# Designing a minibinder against archaeal transcription factor E

The target is transcription factor E from Archaea.

Target sequence: MNKKISRSRGKKVVKKRAEVKKNPHPKPSDDPVLMDILIRIAGERGYEIAKELMGNEITDEEIANRMGIRVNLVRKVLYSLYENRVVSYHRVRDEHSGWYVYYWRIEPERAREYFDNNKRQLIQKLEDRLDTERSTNFFSCGNGDPKLPFELAAENDFKCPRCGDKLEPYDNSSVITALERQIELLRHHLMES

Starting binder sequence: MSEAEKIKEKIFKKLSKYSDEEILFLIYKLEDFVDEELGGNEDASNEEMLEAMKKALDEAEDELSIAVLQFLIEQYKELIKNQ

Folding the sequences together gives this model.
Amino acid sequence: MNKKISRSRGKKVVKKRAEVKKNPHPKPSDDPVLMDILIRIAGERGYEIAKELMGNEITDEEIANRMGIRVNLVRKVLYSLYENRVVSYHRVRDEHSGWYVYYWRIEPERAREYFDNNKRQLIQKLEDRLDTERSTNFFSCGNGDPKLPFELAAENDFKCPRCGDKLEPYDNSSVITALERQIELLRHHLMES
Amino acid sequence: MSEAEKIKEKIFKKLSKYSDEEILFLIYKLEDFVDEELGGNEDASNEEMLEAMKKALDEAEDELSIAVLQFLIEQYKELIKNQ
């Protein structure tokens, strides 16, 4: 008894803009979703570092100098933001020394898409588990041992393979209700972003 | 070419065998490891970071970690010089 859940994807295939990227990235303070993402990843320090990245590419050393903090603390935040797709870098080699210098930039649209995709993937995993819970008759001994689907329980003559006690029908309605609520909350959250 | 510049050139040649991603990851992990050995104290100096990195280099066993620590050590020497 699975209801089809309609995903609202009002996005058409949009032609790439052919022209000019004059505008700098939006400031984090002007984008509440981006600000929330930055604070969740790296706290208020991450938000402050992201402000240094607005408008221009900049090195970790210059950020550290502007903020008056050690460079390794800046790098720790930048790497966390990088893992979450909020920033990107490119490497420049100094011709004299051969020394690599890393320039960082903010990627706010990529960050937003990455987090939306992660939410969609989690919803799909929960929906898959919900489908399994709805379509499977589980059996349990009640002693904390893993529940078994009917086929495995029958293969063991309805005896728990760990403790030997009788396997009885397991009521998974509370699991189903919890999964349904988790999916509903995530879908609501995804539609708000 | 100064002795410091010769050292940096050797380190860069070692690092050129590895991707930017591998190098960046280890910079983060090794600095974080060293900072944790200093108690996670934001007041630790560049000199304290340098000394702890030298100790970590003595214990490093893999080629990439050794090269990244050598790079960081030279970078921190330069930071200290410019203070």

Every structure and outcome here is computed from models of the complex, not measured.

## Glutamate 9 to threonine, phenylalanine 25 to valine

Q: With the starting binder as the baseline, what happens on changing glutamate 9 to threonine and phenylalanine 25 to valine?

A: The calculation rates the mutant about the same, so the baseline stays. Binder position 9, in helix 1, makes no steady contact in either form. In helix 2, Val25 rests against the target's Tyr79 just as Phe25 does, suggesting that this contact needs no aromatic ring.

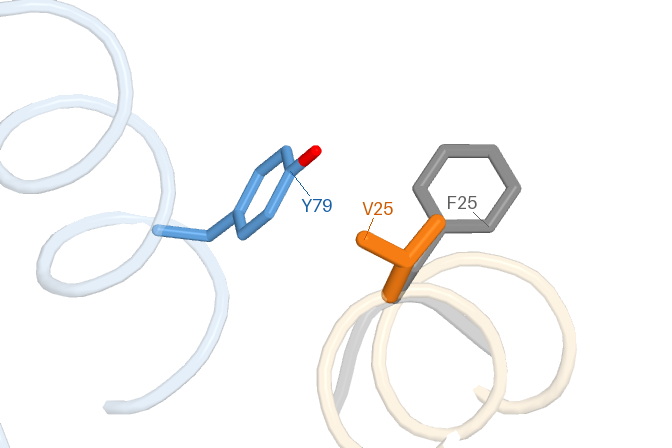
Phenylalanine 25 to valine beside target Tyr79, with the old side chain gray, the new one orange and the target blue. These views use one predicted model apiece and draw its polar contacts as dashes; the description keeps to bonds found in a majority of the models.

## Aspartate 20 to isoleucine, glutamate 74 to isoleucine

Q: How does the binder fare with aspartate 20 to isoleucine and glutamate 74 to isoleucine?

A: This mutant is strongly disfavored and is set aside. Binder Asp20, in helix 2, forms a salt bridge with target Arg91. Isoleucine keeps the packing on target Tyr89 and Arg91 and adds Tyr102, but cannot pair with a charge. Position 74, in helix 4, only grazes target Trp99 either way. The lost bridge is a plausible cause, though the mutations are not separated.

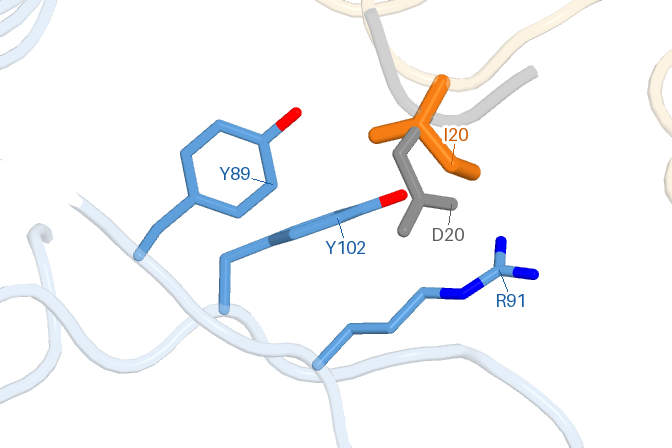
Aspartate 20 to isoleucine, with target Tyr89, Arg91 and Tyr102.

## Glutamate 59 to lysine, phenylalanine 71 to methionine

Q: What comes of glutamate 59 to lysine together with phenylalanine 71 to methionine?

A: The calculation favors the mutant, which becomes the baseline. Binder position 59, in helix 3, has no steady contact before or after. Met71, in helix 4, takes over the packing on target Trp99, and binder Met49 gains contact with target Arg70. Flexible methionine may fit the tryptophan ring more easily, but neither mutation can be credited alone.

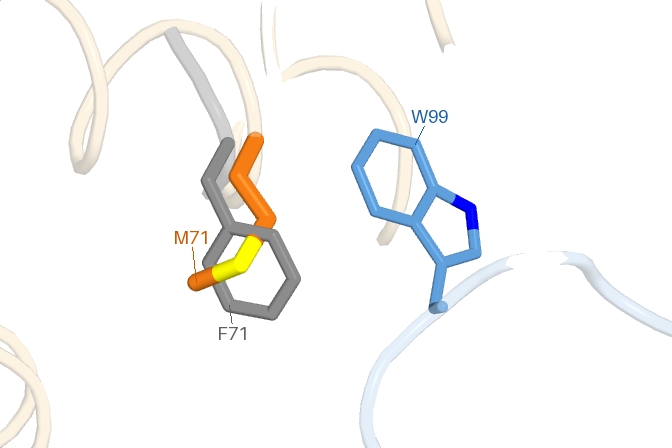
Phenylalanine 71 to methionine, next to target Trp99.

## Phenylalanine 12 to glutamate, isoleucine 23 to tryptophan

Q: How do phenylalanine 12 to glutamate and isoleucine 23 to tryptophan compare with the baseline?

A: They are disfavored, and neither is kept. Binder Phe12, in helix 1, lies against target Arg93 and Tyr100. Glutamate gives up Tyr100 and bridges to Arg93, while binder Glu9 loses its own bridge to that arginine. The mutant thus seems to sacrifice nonpolar contact for no extra charge pair. Trp23, in helix 2, only brushes the target, as isoleucine does.

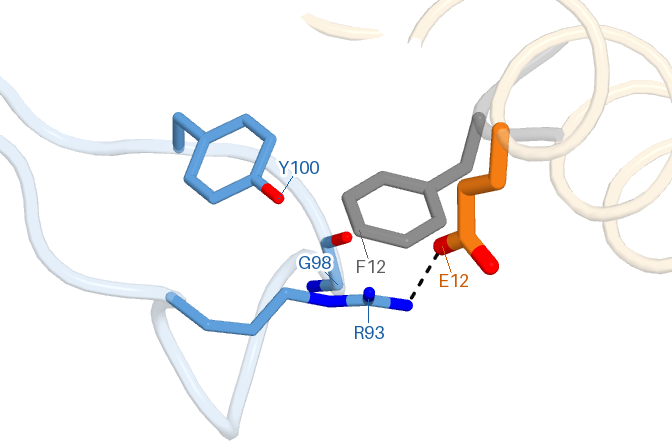
Phenylalanine 12 to glutamate, with target Arg93, Gly98 and Tyr100.

## Phenylalanine 12 to valine, glutamate 31 to tyrosine

Q: What is the effect of phenylalanine 12 to valine with glutamate 31 to tyrosine?

A: The pair is heavily disfavored, leaving the baseline in place. Binder Val12 retains target Arg93 and Tyr100 and adds Trp99. In helix 2, Tyr31 replaces a salt bridge to target Arg75 with packing and a hydrogen bond. Binder Asp20 and Asp35 gain contacts, but loop residues Asn41 and Glu42 lose their links to target Arg70 and Arg45. Removing the charge at 31 may be costly, although the smaller valine could contribute.

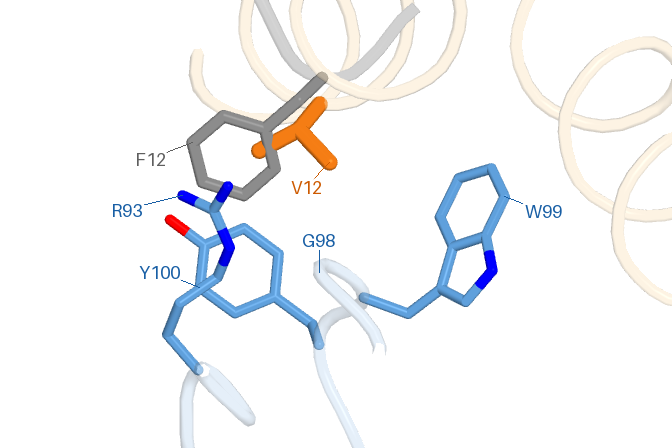
Phenylalanine 12 to valine, with target Arg93, Gly98, Trp99 and Tyr100.

## Isoleucine 11 to phenylalanine, leucine 24 to alanine

Q: Where do isoleucine 11 to phenylalanine and leucine 24 to alanine leave the design?

A: The calculation disfavors it by a wide margin, so both mutations are dropped. Binder Leu24, in helix 2, nestles among five target aromatics: Tyr79, Tyr82, Tyr89, Tyr102 and Trp104. Alanine reaches only Tyr89 and Tyr102, probably leaving this pocket underfilled. Position 11, in helix 1, contacts target Trp99 in both forms.

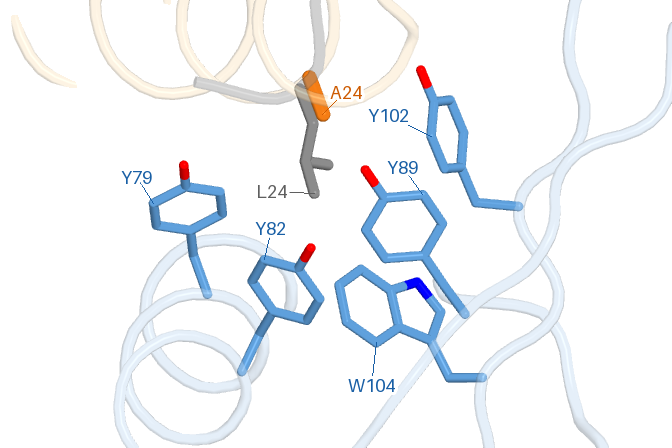
Leucine 24 to alanine, amid target Tyr79, Tyr82, Tyr89, Tyr102 and Trp104.

## Leucine 24 to phenylalanine, methionine 49 to alanine

Q: What about leucine 24 to phenylalanine, paired with methionine 49 to alanine?

A: This mutant is strongly disfavored and is not retained. Binder Phe24 keeps the aromatic neighbors except target Tyr82, while Ala49, in helix 3, loses methionine's packing on target Arg70 and Asn72. New hydrogen bonds from binder Asp20 and Glu31 do not compensate. A rigid ring may suit the pocket poorly, or the loss of Met49 may dominate.

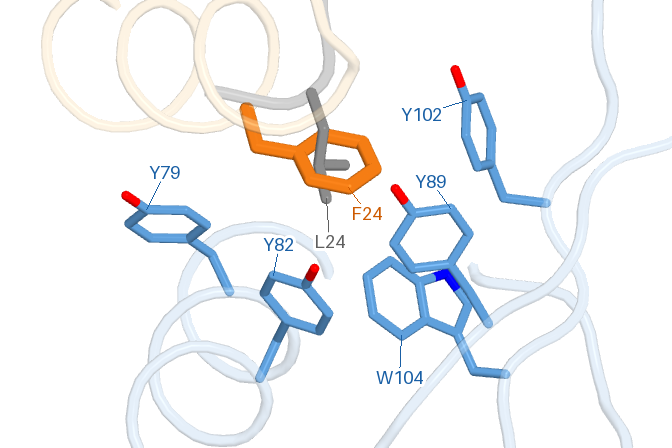
Leucine 24 to phenylalanine, amid target Tyr79, Tyr82, Tyr89, Tyr102 and Trp104.

## Methionine 71 to lysine, lysine 77 to alanine

Q: How are methionine 71 to lysine and lysine 77 to alanine, both in helix 4, judged?

A: They are sharply disfavored, and the baseline stands. The mutant cannot be placed reliably on the target, so its contacts are unknown. In the baseline, binder Met71 leans on target Trp99 and Lys77 has no steady partner. A charge in that nonpolar contact is the likelier problem.

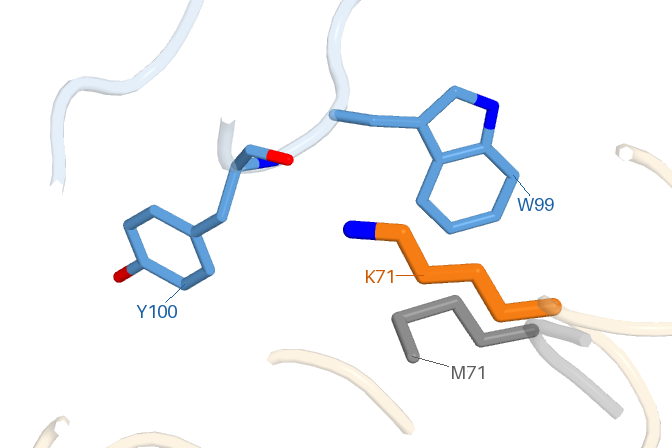
Methionine 71 to lysine, laid onto the earlier design's pose, with target Trp99 and Tyr100.

## Alanine 44 to serine, glutamate 78 to leucine

Q: What follows from alanine 44 to serine and glutamate 78 to leucine?

A: The mutant is favored by the calculation, and both mutations enter the baseline. Binder loop position 44 goes from grazing target Arg70 to making a backbone hydrogen bond with it, a bond that needs no serine side chain. Leu78, in helix 4, skims target Ser97 and Trp99, where glutamate skims only Trp99. Binder Ile27 gains packing on target Tyr102, and binder Gln75 a hydrogen bond to the target's Tyr100 backbone. The gain may reflect a subtle reseating of the binder.

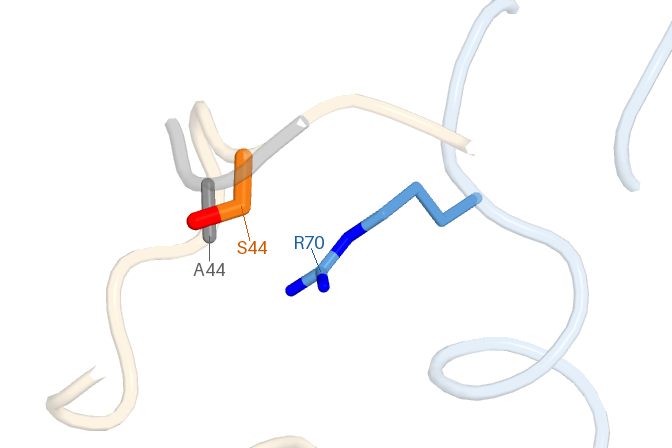
Alanine 44 to serine, beside target Arg70.

## Phenylalanine 25 to tyrosine, serine 44 to alanine

Q: How does the design respond to phenylalanine 25 to tyrosine and serine 44 to alanine?

A: The calculation shows no real preference, so the baseline holds. Binder Tyr25 still lies on target Tyr79, and Ala44 preserves the backbone hydrogen bond to target Arg70. Serine's hydroxyl appears dispensable.

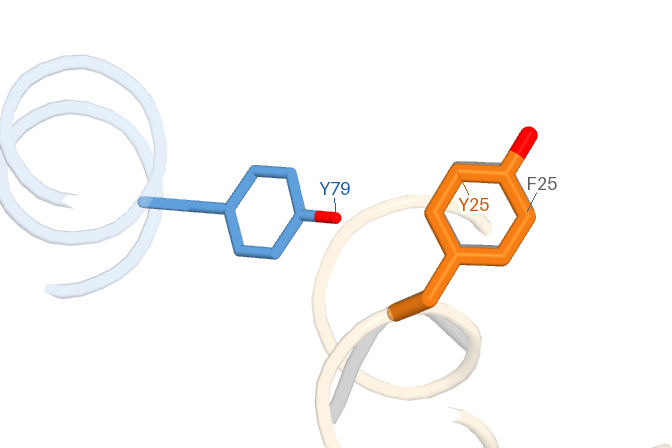
Phenylalanine 25 to tyrosine, against target Tyr79.

## Phenylalanine 25 to tyrosine, leucine 78 to glutamate

Q: And if phenylalanine 25 to tyrosine comes with leucine 78 to glutamate?

A: The mutant is roughly level with the baseline and does not replace it. Binder Tyr25 again meets target Tyr79. Glu78 loses leucine's faint touch on target Ser97 and Trp99, which apparently matters little.

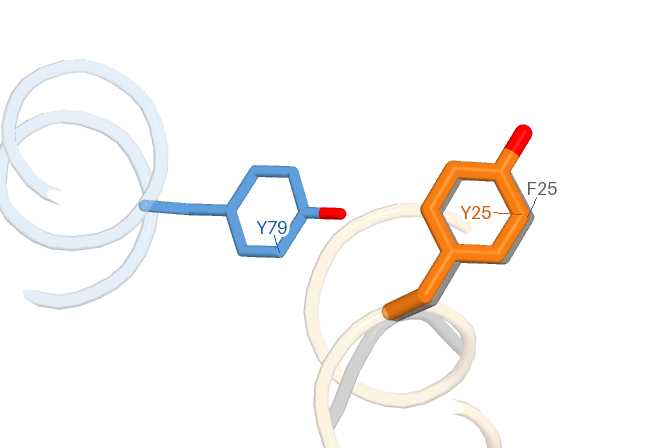
Phenylalanine 25 to tyrosine, shown with target Tyr79.

## Phenylalanine 12 to isoleucine, serine 44 to alanine

Q: What results from phenylalanine 12 to isoleucine plus serine 44 to alanine?

A: Neither favored nor disfavored, this mutant leaves the baseline as it is. Binder Phe12 now touches target Arg93, Trp99 and Tyr100, and isoleucine reaches all three. Ala44 keeps its backbone bond to target Arg70. A sizable aliphatic side chain seems able to stand in for the ring.

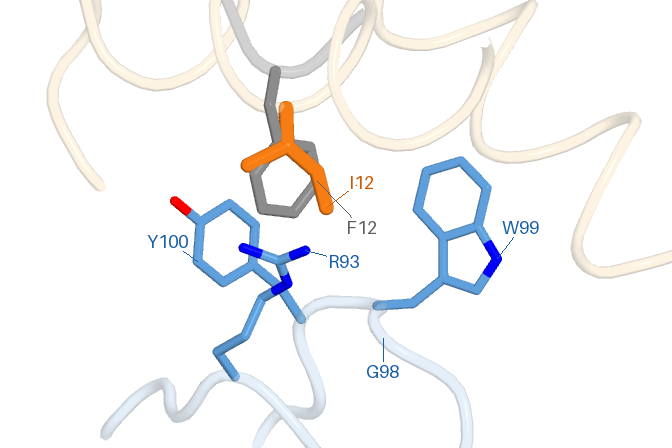
Phenylalanine 12 to isoleucine, with target Arg93, Gly98, Trp99 and Tyr100.

## Phenylalanine 12 to isoleucine, leucine 78 to glutamate

Q: How does phenylalanine 12 to isoleucine do alongside leucine 78 to glutamate?

A: The outcome is again about even, and nothing is carried forward. Binder Ile12 holds target Trp99 and Tyr100 but misses Arg93, while Glu78 grazes the same residues as leucine. Binder Ile27 and Gln75 lose their links to target Tyr102 and Tyr100 without evident cost, so these links alone hardly explain the earlier gain.

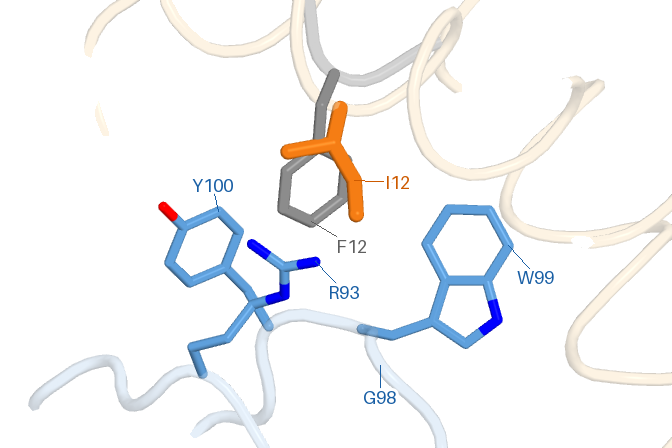
Phenylalanine 12 to isoleucine, near target Arg93, Gly98, Trp99 and Tyr100.

## Phenylalanine 12 to tryptophan, isoleucine 23 to phenylalanine

Q: What do phenylalanine 12 to tryptophan and isoleucine 23 to phenylalanine produce?

A: The calculation strongly disfavors this mutant, and it is discarded. Binder Trp12 keeps target Arg93 and Tyr100 but loses Trp99. Phe23 presses on target Tyr100 and Tyr102, which isoleucine only brushes, and binder Gln75 loses its bond to the Tyr100 backbone. Two larger rings may crowd this strand surface.

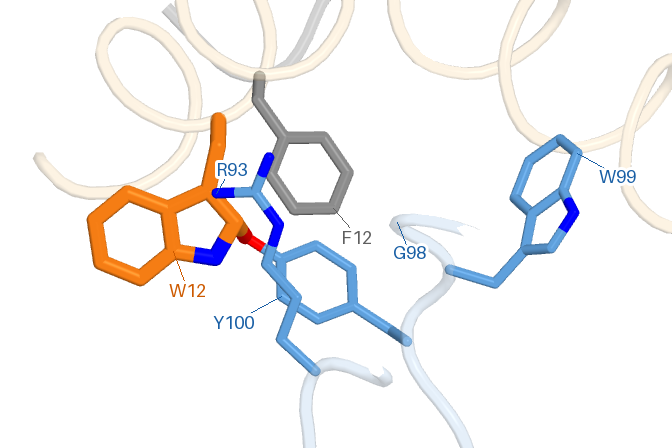
Phenylalanine 12 to tryptophan, with target Arg93, Gly98, Trp99 and Tyr100.

## Tyrosine 28 to threonine, leucine 72 to tryptophan

Q: What is the verdict on tyrosine 28 to threonine with leucine 72 to tryptophan?

A: The mutant is heavily disfavored and is not adopted. No trustworthy complex emerges. In the baseline, binder Tyr28, in helix 2, spans target Lys76 and Tyr79, and threonine is probably too short for this. Leu72, in helix 4, hardly reaches target Arg75, so a bulky tryptophan there might instead upset the binder's own packing.

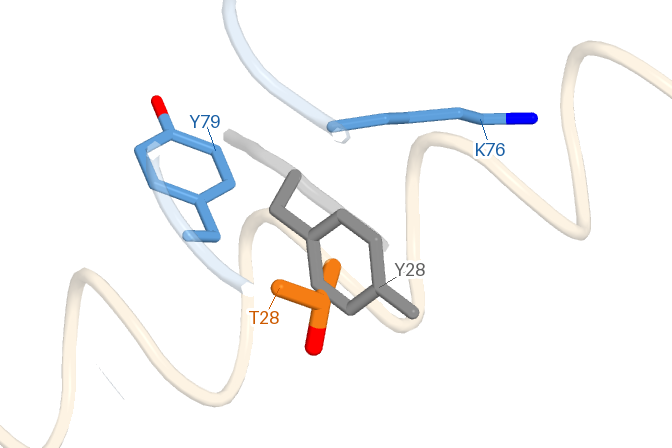
Tyrosine 28 to threonine, with target Lys76 and Tyr79.

## Leucine 24 to glutamate, tyrosine 28 to asparagine

Q: How does helix 2 take leucine 24 to glutamate and tyrosine 28 to asparagine?

A: The calculation comes out strongly against the pair, and the baseline remains. The mutant's position on the target is too uncertain to read contacts from. Binder Glu24 would put a charge in the aromatic pocket, and Asn28 would remove the ring covering target Lys76 and Tyr79. Either could account for the result.

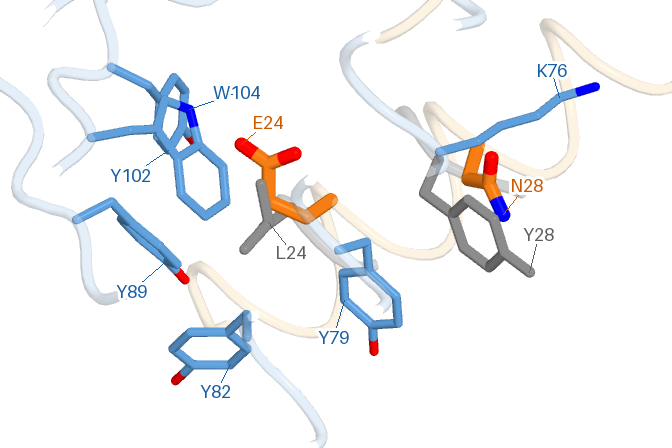
Leucine 24 to glutamate and tyrosine 28 to asparagine, with target Lys76, Tyr79, Tyr82, Tyr89, Tyr102 and Trp104.

## Phenylalanine 12 to leucine, serine 44 to alanine

Q: What happens with phenylalanine 12 to leucine and serine 44 to alanine?

A: Little changes in the calculation, so the baseline is kept. Binder Leu12 covers target Arg93, Trp99 and Tyr100, and Ala44 maintains the backbone bond to target Arg70. Binder Gln75 loses its bond to target Tyr100, again with no clear penalty. Leucine, like isoleucine, appears to supply enough nonpolar surface.

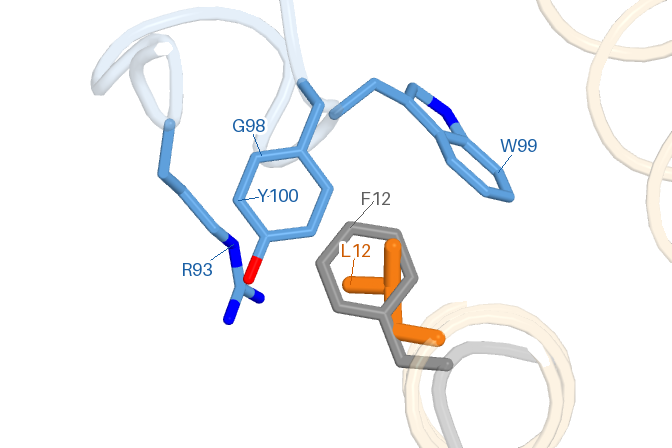
Phenylalanine 12 to leucine, with target Arg93, Gly98, Trp99 and Tyr100.

## Glutamate 21 to leucine, aspartate 32 to glutamate

Q: How do glutamate 21 to leucine and aspartate 32 to glutamate, both in helix 2, fare?

A: They are disfavored, and neither is taken up. Binder Leu21 turns a glancing contact with target Tyr82 into packing, but Leu24 loses that tyrosine. Glu32 fails to keep aspartate's salt bridge to target Lys76, and binder Ser44 loses its bond to target Arg70. Side-chain length may matter at 32, and Leu21 may compete with Leu24.

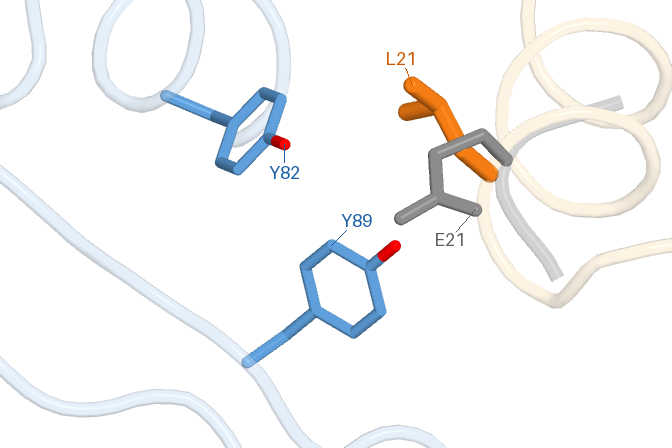
Glutamate 21 to leucine, with target Tyr82 and Tyr89.

## The best design

The best design carries alanine 44 to serine, glutamate 59 to lysine, phenylalanine 71 to methionine and glutamate 78 to leucine. The calculation favors it over the start and models its interface with confidence.

Final sequence: MSEAEKIKEKIFKKLSKYSDEEILFLIYKLEDFVDEELGGNEDSSNEEMLEAMKKALDKAEDELSIAVLQMLIEQYKLLIKNQ

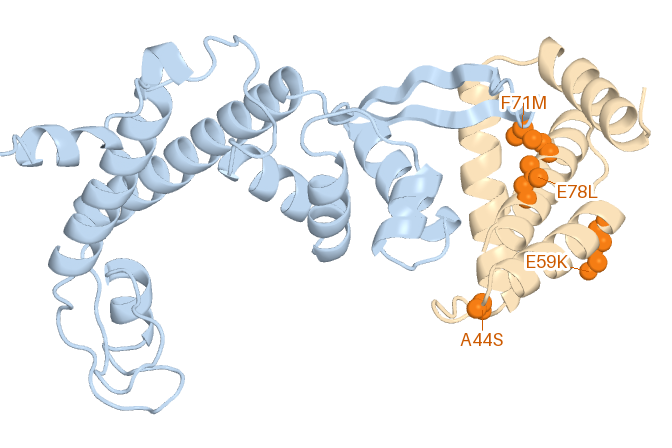
The whole final complex, with the target pale blue, the binder pale orange and side chains that differ from the start as orange spheres.

## What this target wants from a binder

Because mutations come in pairs, preferences at single positions are inferences. The predictions favor leucine at binder position 24, filling the target's aromatic pocket, and tyrosine at 28, across target Lys76 and Tyr79. Around target Trp99 and Tyr100, they favor phenylalanine, isoleucine or leucine at 12 and methionine at 71.

They also favor keeping the charge pairs: binder Asp20, Glu31 and Asp32 with target Arg91, Arg75 and Lys76, respectively. Binder Asp35, Met49 and the loop backbone at 41 and 44 engage target Arg70. Positions 25, 44 and 78 tolerate the alternatives tried.

The mutants disfavored by the calculation suggest avoiding charges at 12, 24 or 71, large rings at 23, small side chains at 24, 28 or 49, and trading a salt bridge for extra packing.